# Fitting a minibinder to bacterial thioredoxin

The site on bacterial thioredoxin poses a problem of mixed chemistry. Its loops expose tryptophan, proline and methionine, with charged side chains nearby, so a binder must cover a greasy surface while accommodating polar neighbours. Here an 83-residue helical minibinder faces the site with helices 1 and 3. All structures and binding effects below are computed predictions, not measurements.

Target sequence: MIIELTKENFDREVLDARIPAMVDFWAAWCGPCRMIMSIIDELSVEYEGRVKIGKLNVDENRDIAIKYEIMSIPTLKFFKEGKVVDEIVGLVSKDVLKKKLEGMIGV

Starting binder: GPLTKAEKAAQAARYIEKAKELLRRLAKGEDEEKVKKEAEKLVKKFEEEARGDEESEHFADFFRRNFFELLELLIKKLEEARR

Predicted complex (target, then binder):
Amino acid sequence: MIIELTKENFDREVLDARIPAMVDFWAAWCGPCRMIMSIIDELSVEYEGRVKIGKLNVDENRDIAIKYEIMSIPTLKFFKEGKVVDEIVGLVSKDVLKKKLEGMIGV
Amino acid sequence: GPLTKAEKAAQAARYIEKAKELLRRLAKGEDEEKVKKEAEKLVKKFEEEARGDEESEHFADFFRRNFFELLELLIKKLEEARR
């Protein structure tokens, strides 16, 4: 299931997570964000229990977007043990995302 | 003709890369006024390229807002470190 992240739950859901996390930074005006969201929906089912998958609206959670230095969207940030370990800016295929997720799990 | 979504994304990515380089130069001690001048020039160029396309203008506005805020936060951190 995709977690809706806000400044109120970000630390608990992402930084304190016991499994790796991927965060999708998006906004309603962003066409490419909608394209990648369908891929993320599929991955949330495939990786349930192995990767936490969340989304964060950058217009509603500006402080978090600035903290993670978001200057363009979509941006995916990958977290392990409370730290950013990878990022992807822009459009990406499902295959690329799966490789990133498998790399996080395989350690 | 107008740029495709893929071409617009590549344009945006290029501006992000240049913005990251300006932030790195400032962090390494380059003159604040010089970096600010280059940052404004970079943002204005993005805005000019985005003019006339609503989605592109949103990307440019987001870039201006967040890049300048990151720049100001870095300047503040550097000033505090010198105290």
């Amino acid at each position: 299931m995709i977690i809706e992240l806000t400044k109120e739950n970000f630390d608990r859901e992402v930084l304190d997570a016991r499994i790796p996390a991927m965060v999708d930074f998006w906004a309603a005006w962003c066409g490419p964000c909608r394209m990648i969201m369908s891929i993320i929906d599929e991955l949330s089912v495939e990786y349930e229990g192995r990767v936490k998958i969340g989304k964060l609206n950058v217009d509603e959670n500006r402080d978090i977007a600035i903290k993670y230095e978001i200057m363009s969207i979509p941006t995916l940030k990958f977290f392990k043990e409370g730290k950013v370990v990878d990022e992807i800016v822009g459009l990406v295929s499902k295959d690329v995302l799966k490789k990133k997720l498998e790399g996080m799990i395989g350690v | 003709g107008p740029l495709t979504k893929a071409e617009k994304a590549a344009q945006a990515a290029r501006y992000i890369e240049k913005a990251k380089e300006l932030l790195r130069r400032l962090a390494k001690g380059e003159d604040e006024e010089k970096v600010k001048k280059e940052a404004e020039k970079l943002v204005k160029k993005f805005e000019e390229e985005a003019r006339g396309d609503e989605e592109s203008e949103h990307f440019a506005d987001f870039f201006r807002r967040n890049f300048f805020e990151l720049l100001e936060l870095l300047i503040k951190k550097l000033e505090e470190a010198r105290r």

Each trial changes the parent sequence, meaning the best binder so far, and is compared with it.

## The Trp29 and Met71 loops and their surroundings

Problem 1. Determine whether predicted binding rises after A19E and F63V.

Solution. No, it falls sharply. In helix 1, Glu19 touches target Met71 as alanine did, but in helix 3, Val63 hardly reaches that methionine. Binder Phe59 and Phe62 also lose target Ile73, and Phe59 loses target Cys30. Either the new charge or the missing ring could unsettle this nonpolar patch.

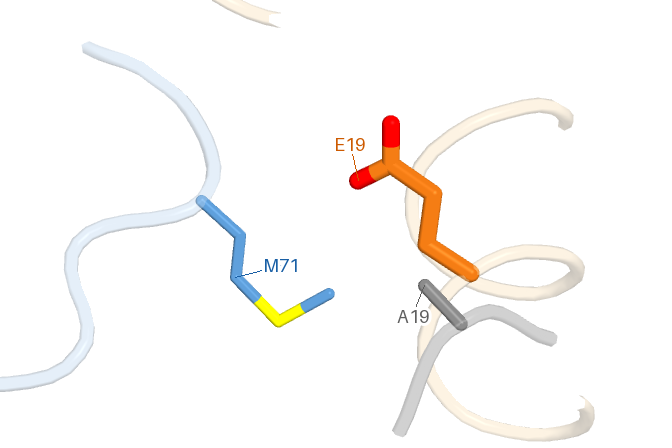
A19E beside target Met71, with the old side chain gray, the new one orange and target residues blue. In every panel, a dashed line is a polar contact in that particular model; a bond that most other predictions lack is treated as absent in the text.

Problem 2. Could F59Y and E69W cost the binder some of its predicted grip?

Solution. Yes, the grip loosens greatly, and no reliable complex emerges. Both positions lie in helix 3. In the parent, Phe59 nestles among target Trp29, Cys30, Pro32 and Ile73, while binder Glu69 forms a salt bridge with target Arg62. An added hydroxyl may suit that greasy site poorly, and tryptophan cannot form the bridge, but the effects are inseparable here.

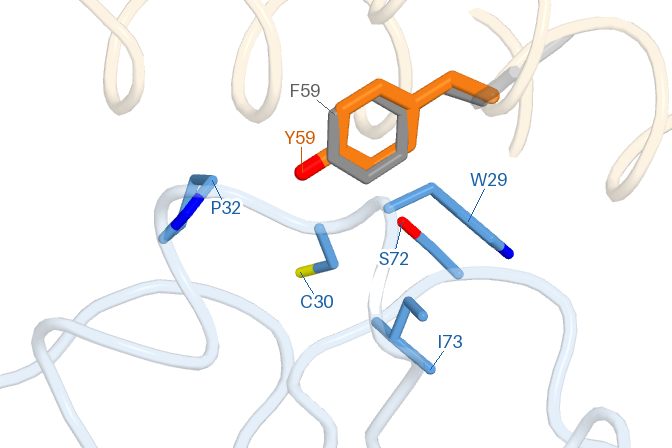
F59Y among target Trp29, Cys30, Pro32 and Ile73.

Problem 3. Does the E69D variant lose or gain predicted affinity?

Solution. It loses affinity. Aspartate keeps both the salt bridge to target Arg62 and the contact with target Ile66, yet binder Asn66 loses its hydrogen bond to that arginine. The shorter acid may hold the arginine in a less useful position.

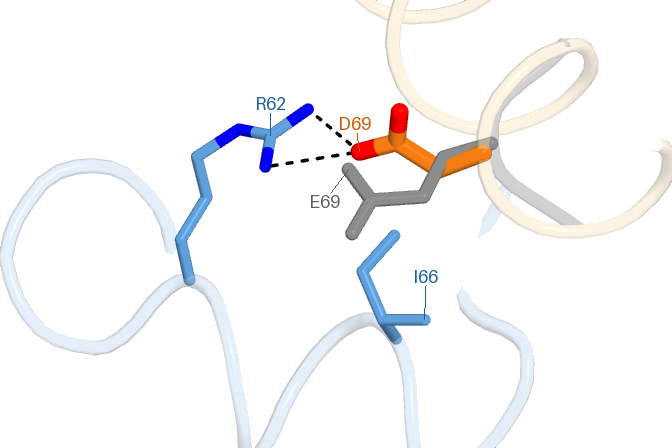
E69D beside target Arg62 and Ile66.

Problem 4. Could K5D and F63Q give the binder a tighter predicted hold?

Solution. No, a far looser one, with no dependable placement on the target. The parent's Lys5, in helix 1, only grazes target Met35, whereas its Phe63 rests against target Met71. Replacing that ring with a polar amide is a plausible cause, though the aspartate may contribute.

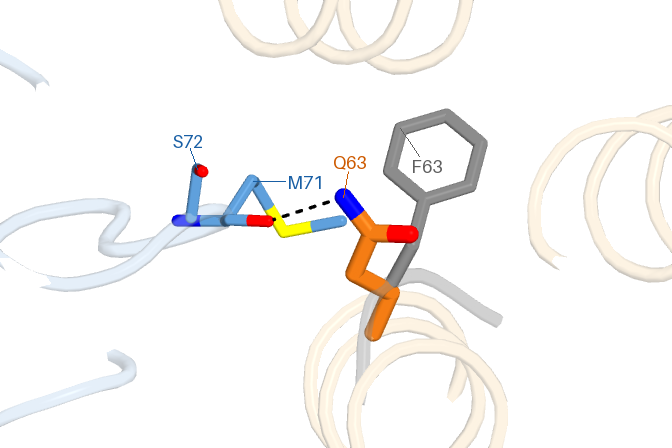
F63Q near target Met71 and Ser72.

## Helix 3 and the surface around target Ile66

Problem 5. Determine whether predicted binding rises after E55W and L70Y.

Solution. No, it drops steeply, and the modelled complex becomes unreliable. In the parent's helix 3, Glu55 accepts a hydrogen bond from the backbone of target Gly31, and Leu70 lies against target Ile66, Glu69 and Met71. Tryptophan's side chain cannot accept that bond, and tyrosine may crowd the leucine's space. This trial cannot apportion the loss.

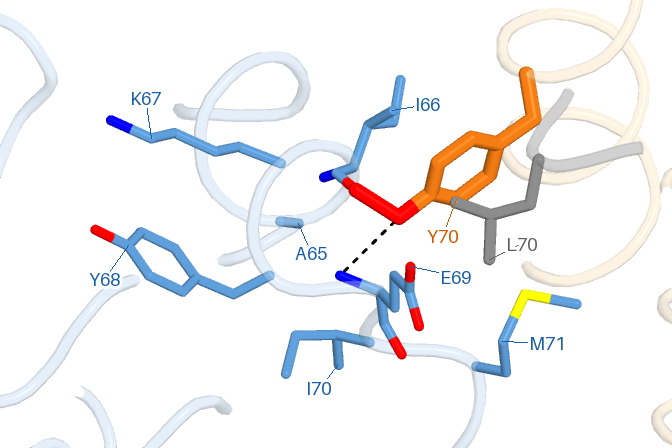
L70Y near target Ile66, Glu69 and Met71.

Problem 6. Could F63R and L70M cost the binder some predicted grip?

Solution. Yes, the grip loosens. Met70 keeps the leucine's partners and adds target Ile70, but Arg63 merely brushes target Met71, and binder Phe67 loses it altogether. Thinner aromatic cover over that methionine may explain the loss, although neither change is tested alone.

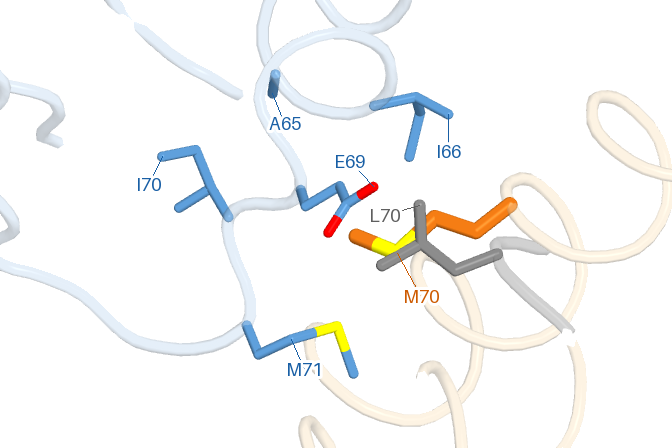
L70M beside target Ile66, Glu69, Ile70 and Met71.

Problem 7. Please work out whether the variant with E69Q and L73V loses or gains predicted affinity.

Solution. It loses affinity. Neutral Gln69 still touches target Ile66 but forms no salt bridge with target Arg62, and binder Asn66 again loses its hydrogen bond there. Further along helix 3, Val73 gives up leucine's faint contact with target Ile66. Binder Lys5 also ends up near the like charge of target Arg34. Any of these shifts could contribute.

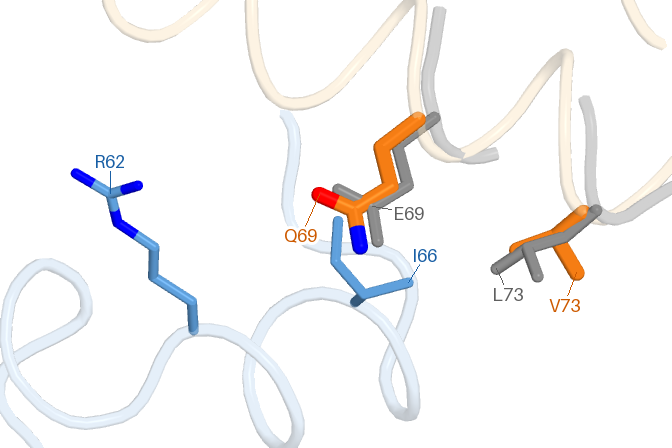
E69Q and L73V near target Arg62 and Ile66.

Problem 8. Could L73F give the binder a tighter predicted hold?

Solution. No, the hold is much looser, and no trustworthy arrangement is found. Binder Leu73 only skims target Ile66, so its contacts do not explain such a loss. The rigid ring might obstruct docking or disturb the binder's own packing.

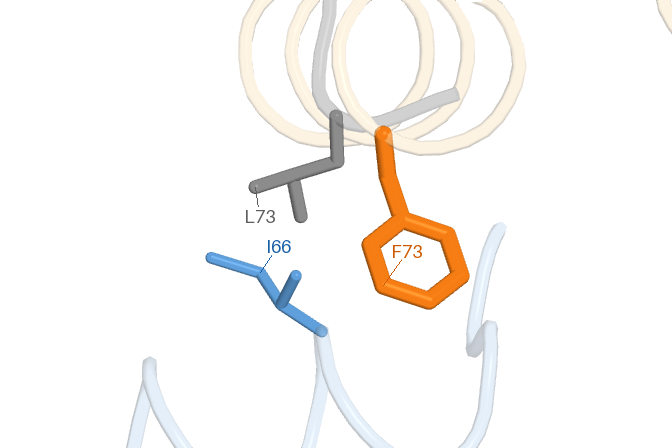
L73F near target Ile66.

Problem 9. Determine whether predicted binding rises after L70Y alone.

Solution. No, it falls sharply, again without a reliable complex. This change is therefore sufficient for a loss like that in trial 5, leaving E55W unjudged. The space between target Ile66, Glu69 and Met71 seems ill suited to a large ring with a polar tip.

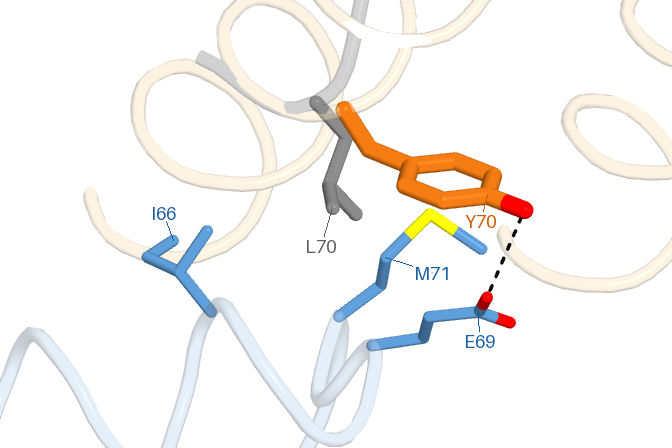
L70Y beside target Ile66, Glu69 and Met71.

Problem 10. Could E69F cost the binder some predicted grip?

Solution. Yes, a great deal. Phenylalanine keeps the contact with target Ile66, but target Arg62 loses both the salt bridge and its hydrogen bond with binder Asn66. New contacts from binder Ala9 to target Gly90 and Leu91, and from binder Ala13 to target Val89, evidently do not compensate.

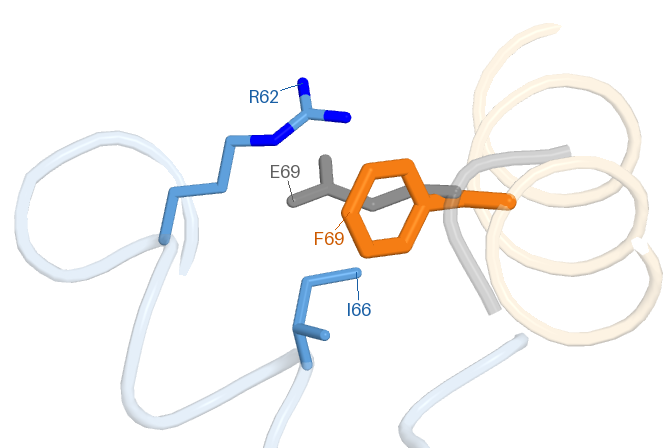
E69F beside target Arg62 and Ile66.

## Helix 1 beside target Pro32 and Met35

Problem 11. Does the K5E variant lose or gain predicted affinity?

Solution. It gains affinity and becomes the parent sequence. Where lysine only grazed target Met35, glutamate settles against both Pro32 and Met35. Closer packing may be the reason, as may the removal of a positive charge from the vicinity of target Arg34.

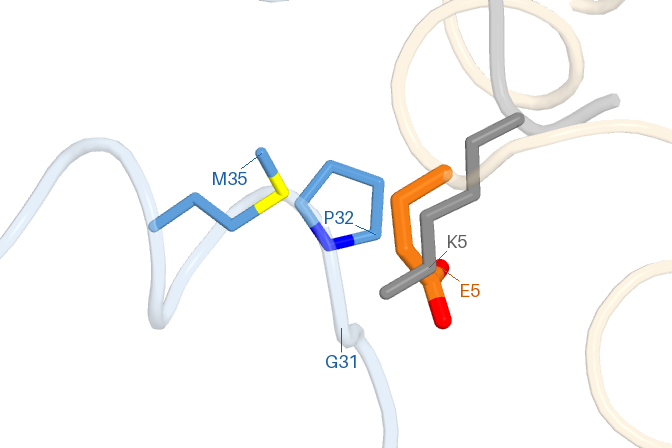
K5E beside target Gly31, Pro32 and Met35.

Problem 12. Could E5M give the binder a tighter predicted hold?

Solution. No, the hold stays similar, and the parent keeps Glu5. Methionine retains target Pro32 and Met35 and adds Gly31. Since a neutral side chain does about as well, the negative charge appears dispensable.

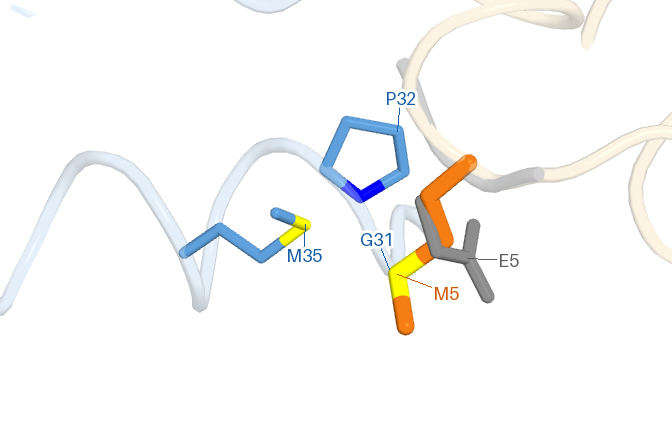
E5M beside target Gly31, Pro32 and Met35.

## Both helices around target Met71

Problem 13. Determine whether predicted binding rises after L70A.

Solution. No, it falls a long way. Alanine makes no lasting contact where leucine reached target Ile66, Glu69 and Met71. Binder Asn66 also loses its hydrogen bond to target Arg62 and its contact with target Ile66. Taken with tyrosine, this suggests that the position needs a medium-sized nonpolar side chain.

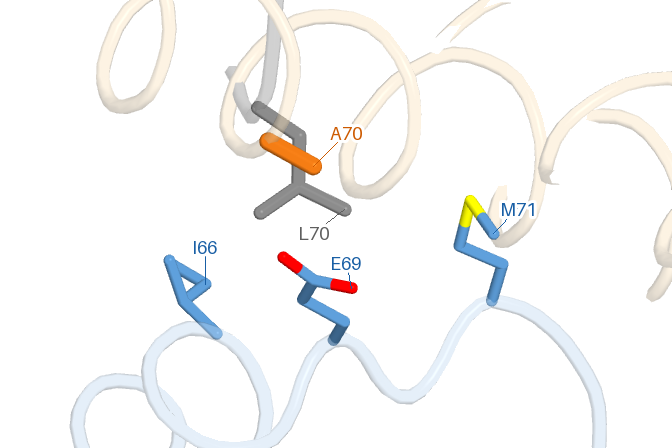
L70A near target Ile66, Glu69 and Met71.

Problem 14. Could K20Y cost the binder some predicted grip?

Solution. Yes, the grip loosens greatly. Lys20, in helix 1, forms a salt bridge with target Glu87. Tyrosine instead touches target Met71 and hydrogen-bonds to the backbone of target Glu69, while binder Asn66 loses its bond to target Arg62. The new contacts seem a poor exchange for the charge pair.

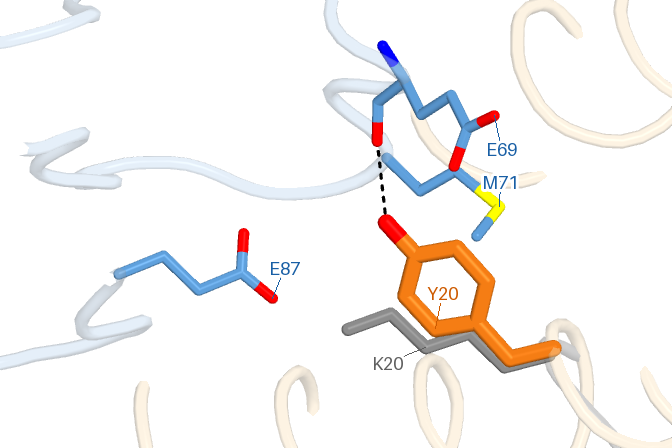
K20Y near target Glu69, Met71 and Glu87.

Problem 15. Please decide whether the K20P variant loses or gains predicted affinity.

Solution. It loses heavily. Proline touches target Met71 but also forfeits the bridge to target Glu87. Binder Ile16 and Asn66 slip off the methionine, and Asn66 loses its bond to target Arg62. Proline may distort the helix, but the loss shared with tyrosine points to the value of lysine's charge.

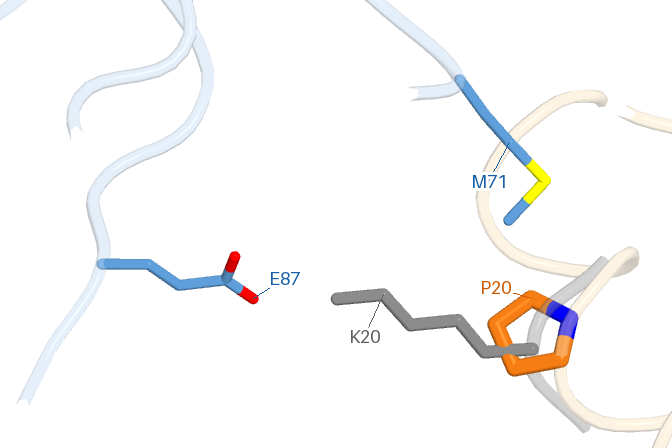
K20P near target Met71 and Glu87.

Problem 16. Could R65A and L70I give the binder a tighter predicted hold?

Solution. Yes, a tighter hold, and both changes enter the parent sequence. Arg65, in helix 3, pairs with target Asp59 in the starting design, but in the current parent its notable feature is closeness to the like-charged target Arg62. Ala65 removes that charge, and its backbone hydrogen-bonds to the target arginine. Binder Ile70 keeps leucine's partners, while binder Asn66 loses touch with target Met71. Relief of repulsion is a plausible explanation, but neither change can be credited alone.

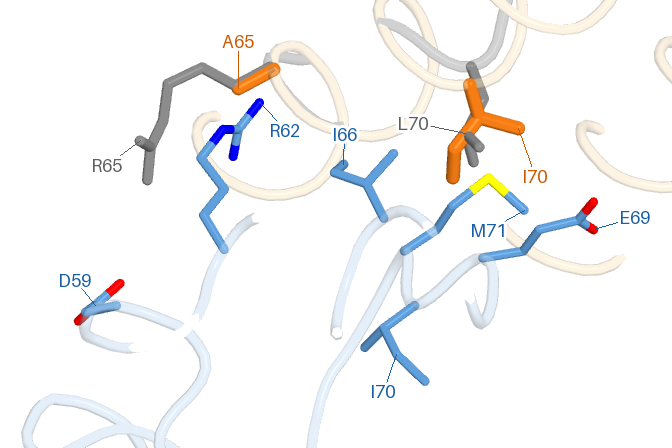
L70I and R65A near target Asp59, Arg62, Ile66 and Met71.

Problem 17. Determine whether predicted binding rises after I16A.

Solution. Yes, it rises, and the change is carried forward. Ala16 keeps target Met71 and gives up Ser72. Elsewhere along helix 1, binder Ala9 gains target Leu91, Ala13 gains target Val89, and Leu23 gains target Met71. The smaller side chain probably lets the helix lie closer to the surface.

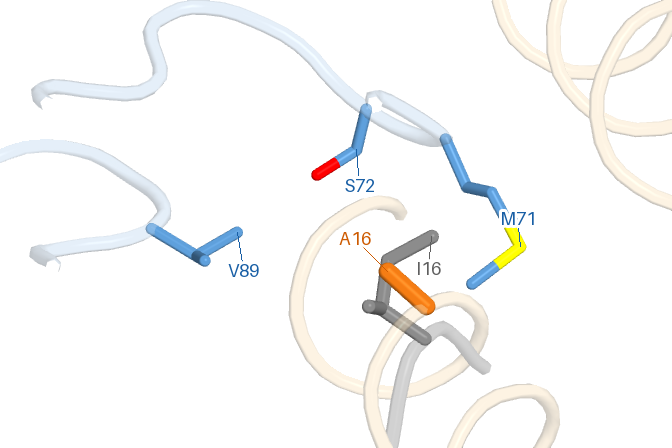
I16A near target Met71, Ser72 and Val89.

Problem 18. Could F62L cost the binder some predicted grip?

Solution. No, the grip stays about as before, and the parent keeps Phe62 in helix 3. Leucine retains target Trp29, Ser72 and Ile73 but loses target Val58, Ile70 and Met71, and binder Leu23 also leaves Met71. The contacts do not explain why this costs so little.

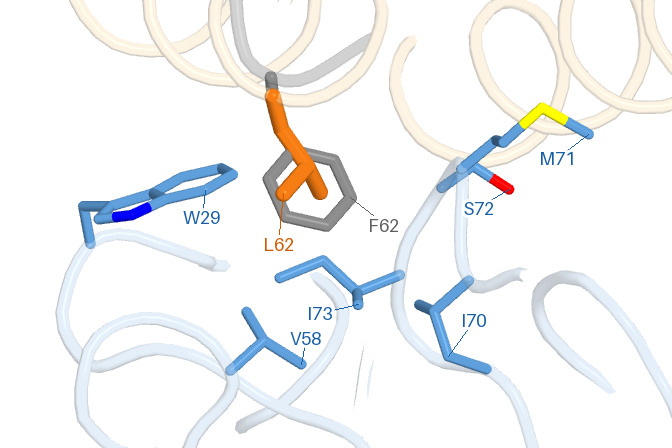
F62L among target Trp29, Val58, Ile70, Met71, Ser72 and Ile73.

## The whole interface

The best design comes from trial 17 and carries K5E, I16A, R65A and L70I. Its interface is modelled with confidence, and it is predicted to bind far better than the starting design.

Final binder: GPLTEAEKAAQAARYAEKAKELLRRLAKGEDEEKVKKEAEKLVKKFEEEARGDEESEHFADFFRANFFEILELLIKKLEEARR

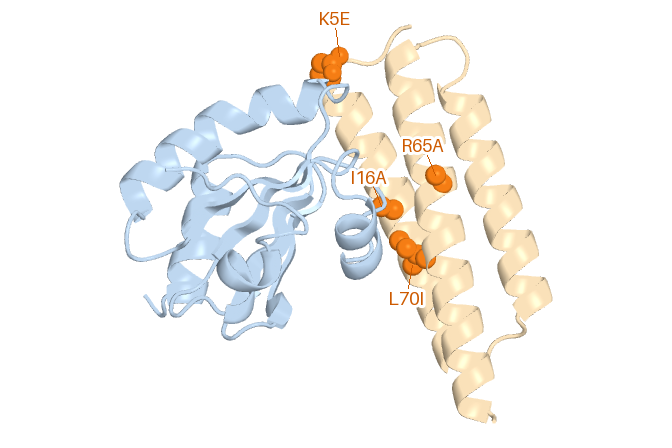
The final complex, with the target pale blue, the binder pale orange and side chains that differ from the start as orange spheres.

The predictions favor a nonpolar centre. Binder Phe59 and Phe62 cover target Trp29 and Ile73, with leucine also tolerated at 62, while binder Phe63, Phe67 and Ile70 gather around target Met71. Binder position 70 suits leucine or isoleucine. Every variant lacking Phe63 fares worse, although each carries a second change.

At the edges, the predictions favor binder Lys20 opposite target Glu87, and binder Glu69 and Asn66 engaging target Arg62. Alanine at binder position 65, tested only alongside L70I, avoids a like charge there. Helix 1 does well with a small residue at 16 and glutamate or methionine at 5.

The changes to avoid, by these predictions, are tyrosine or alanine at binder position 70, phenylalanine at 73, shortening or neutralizing the acid at 69, and giving up the salt bridge at 20.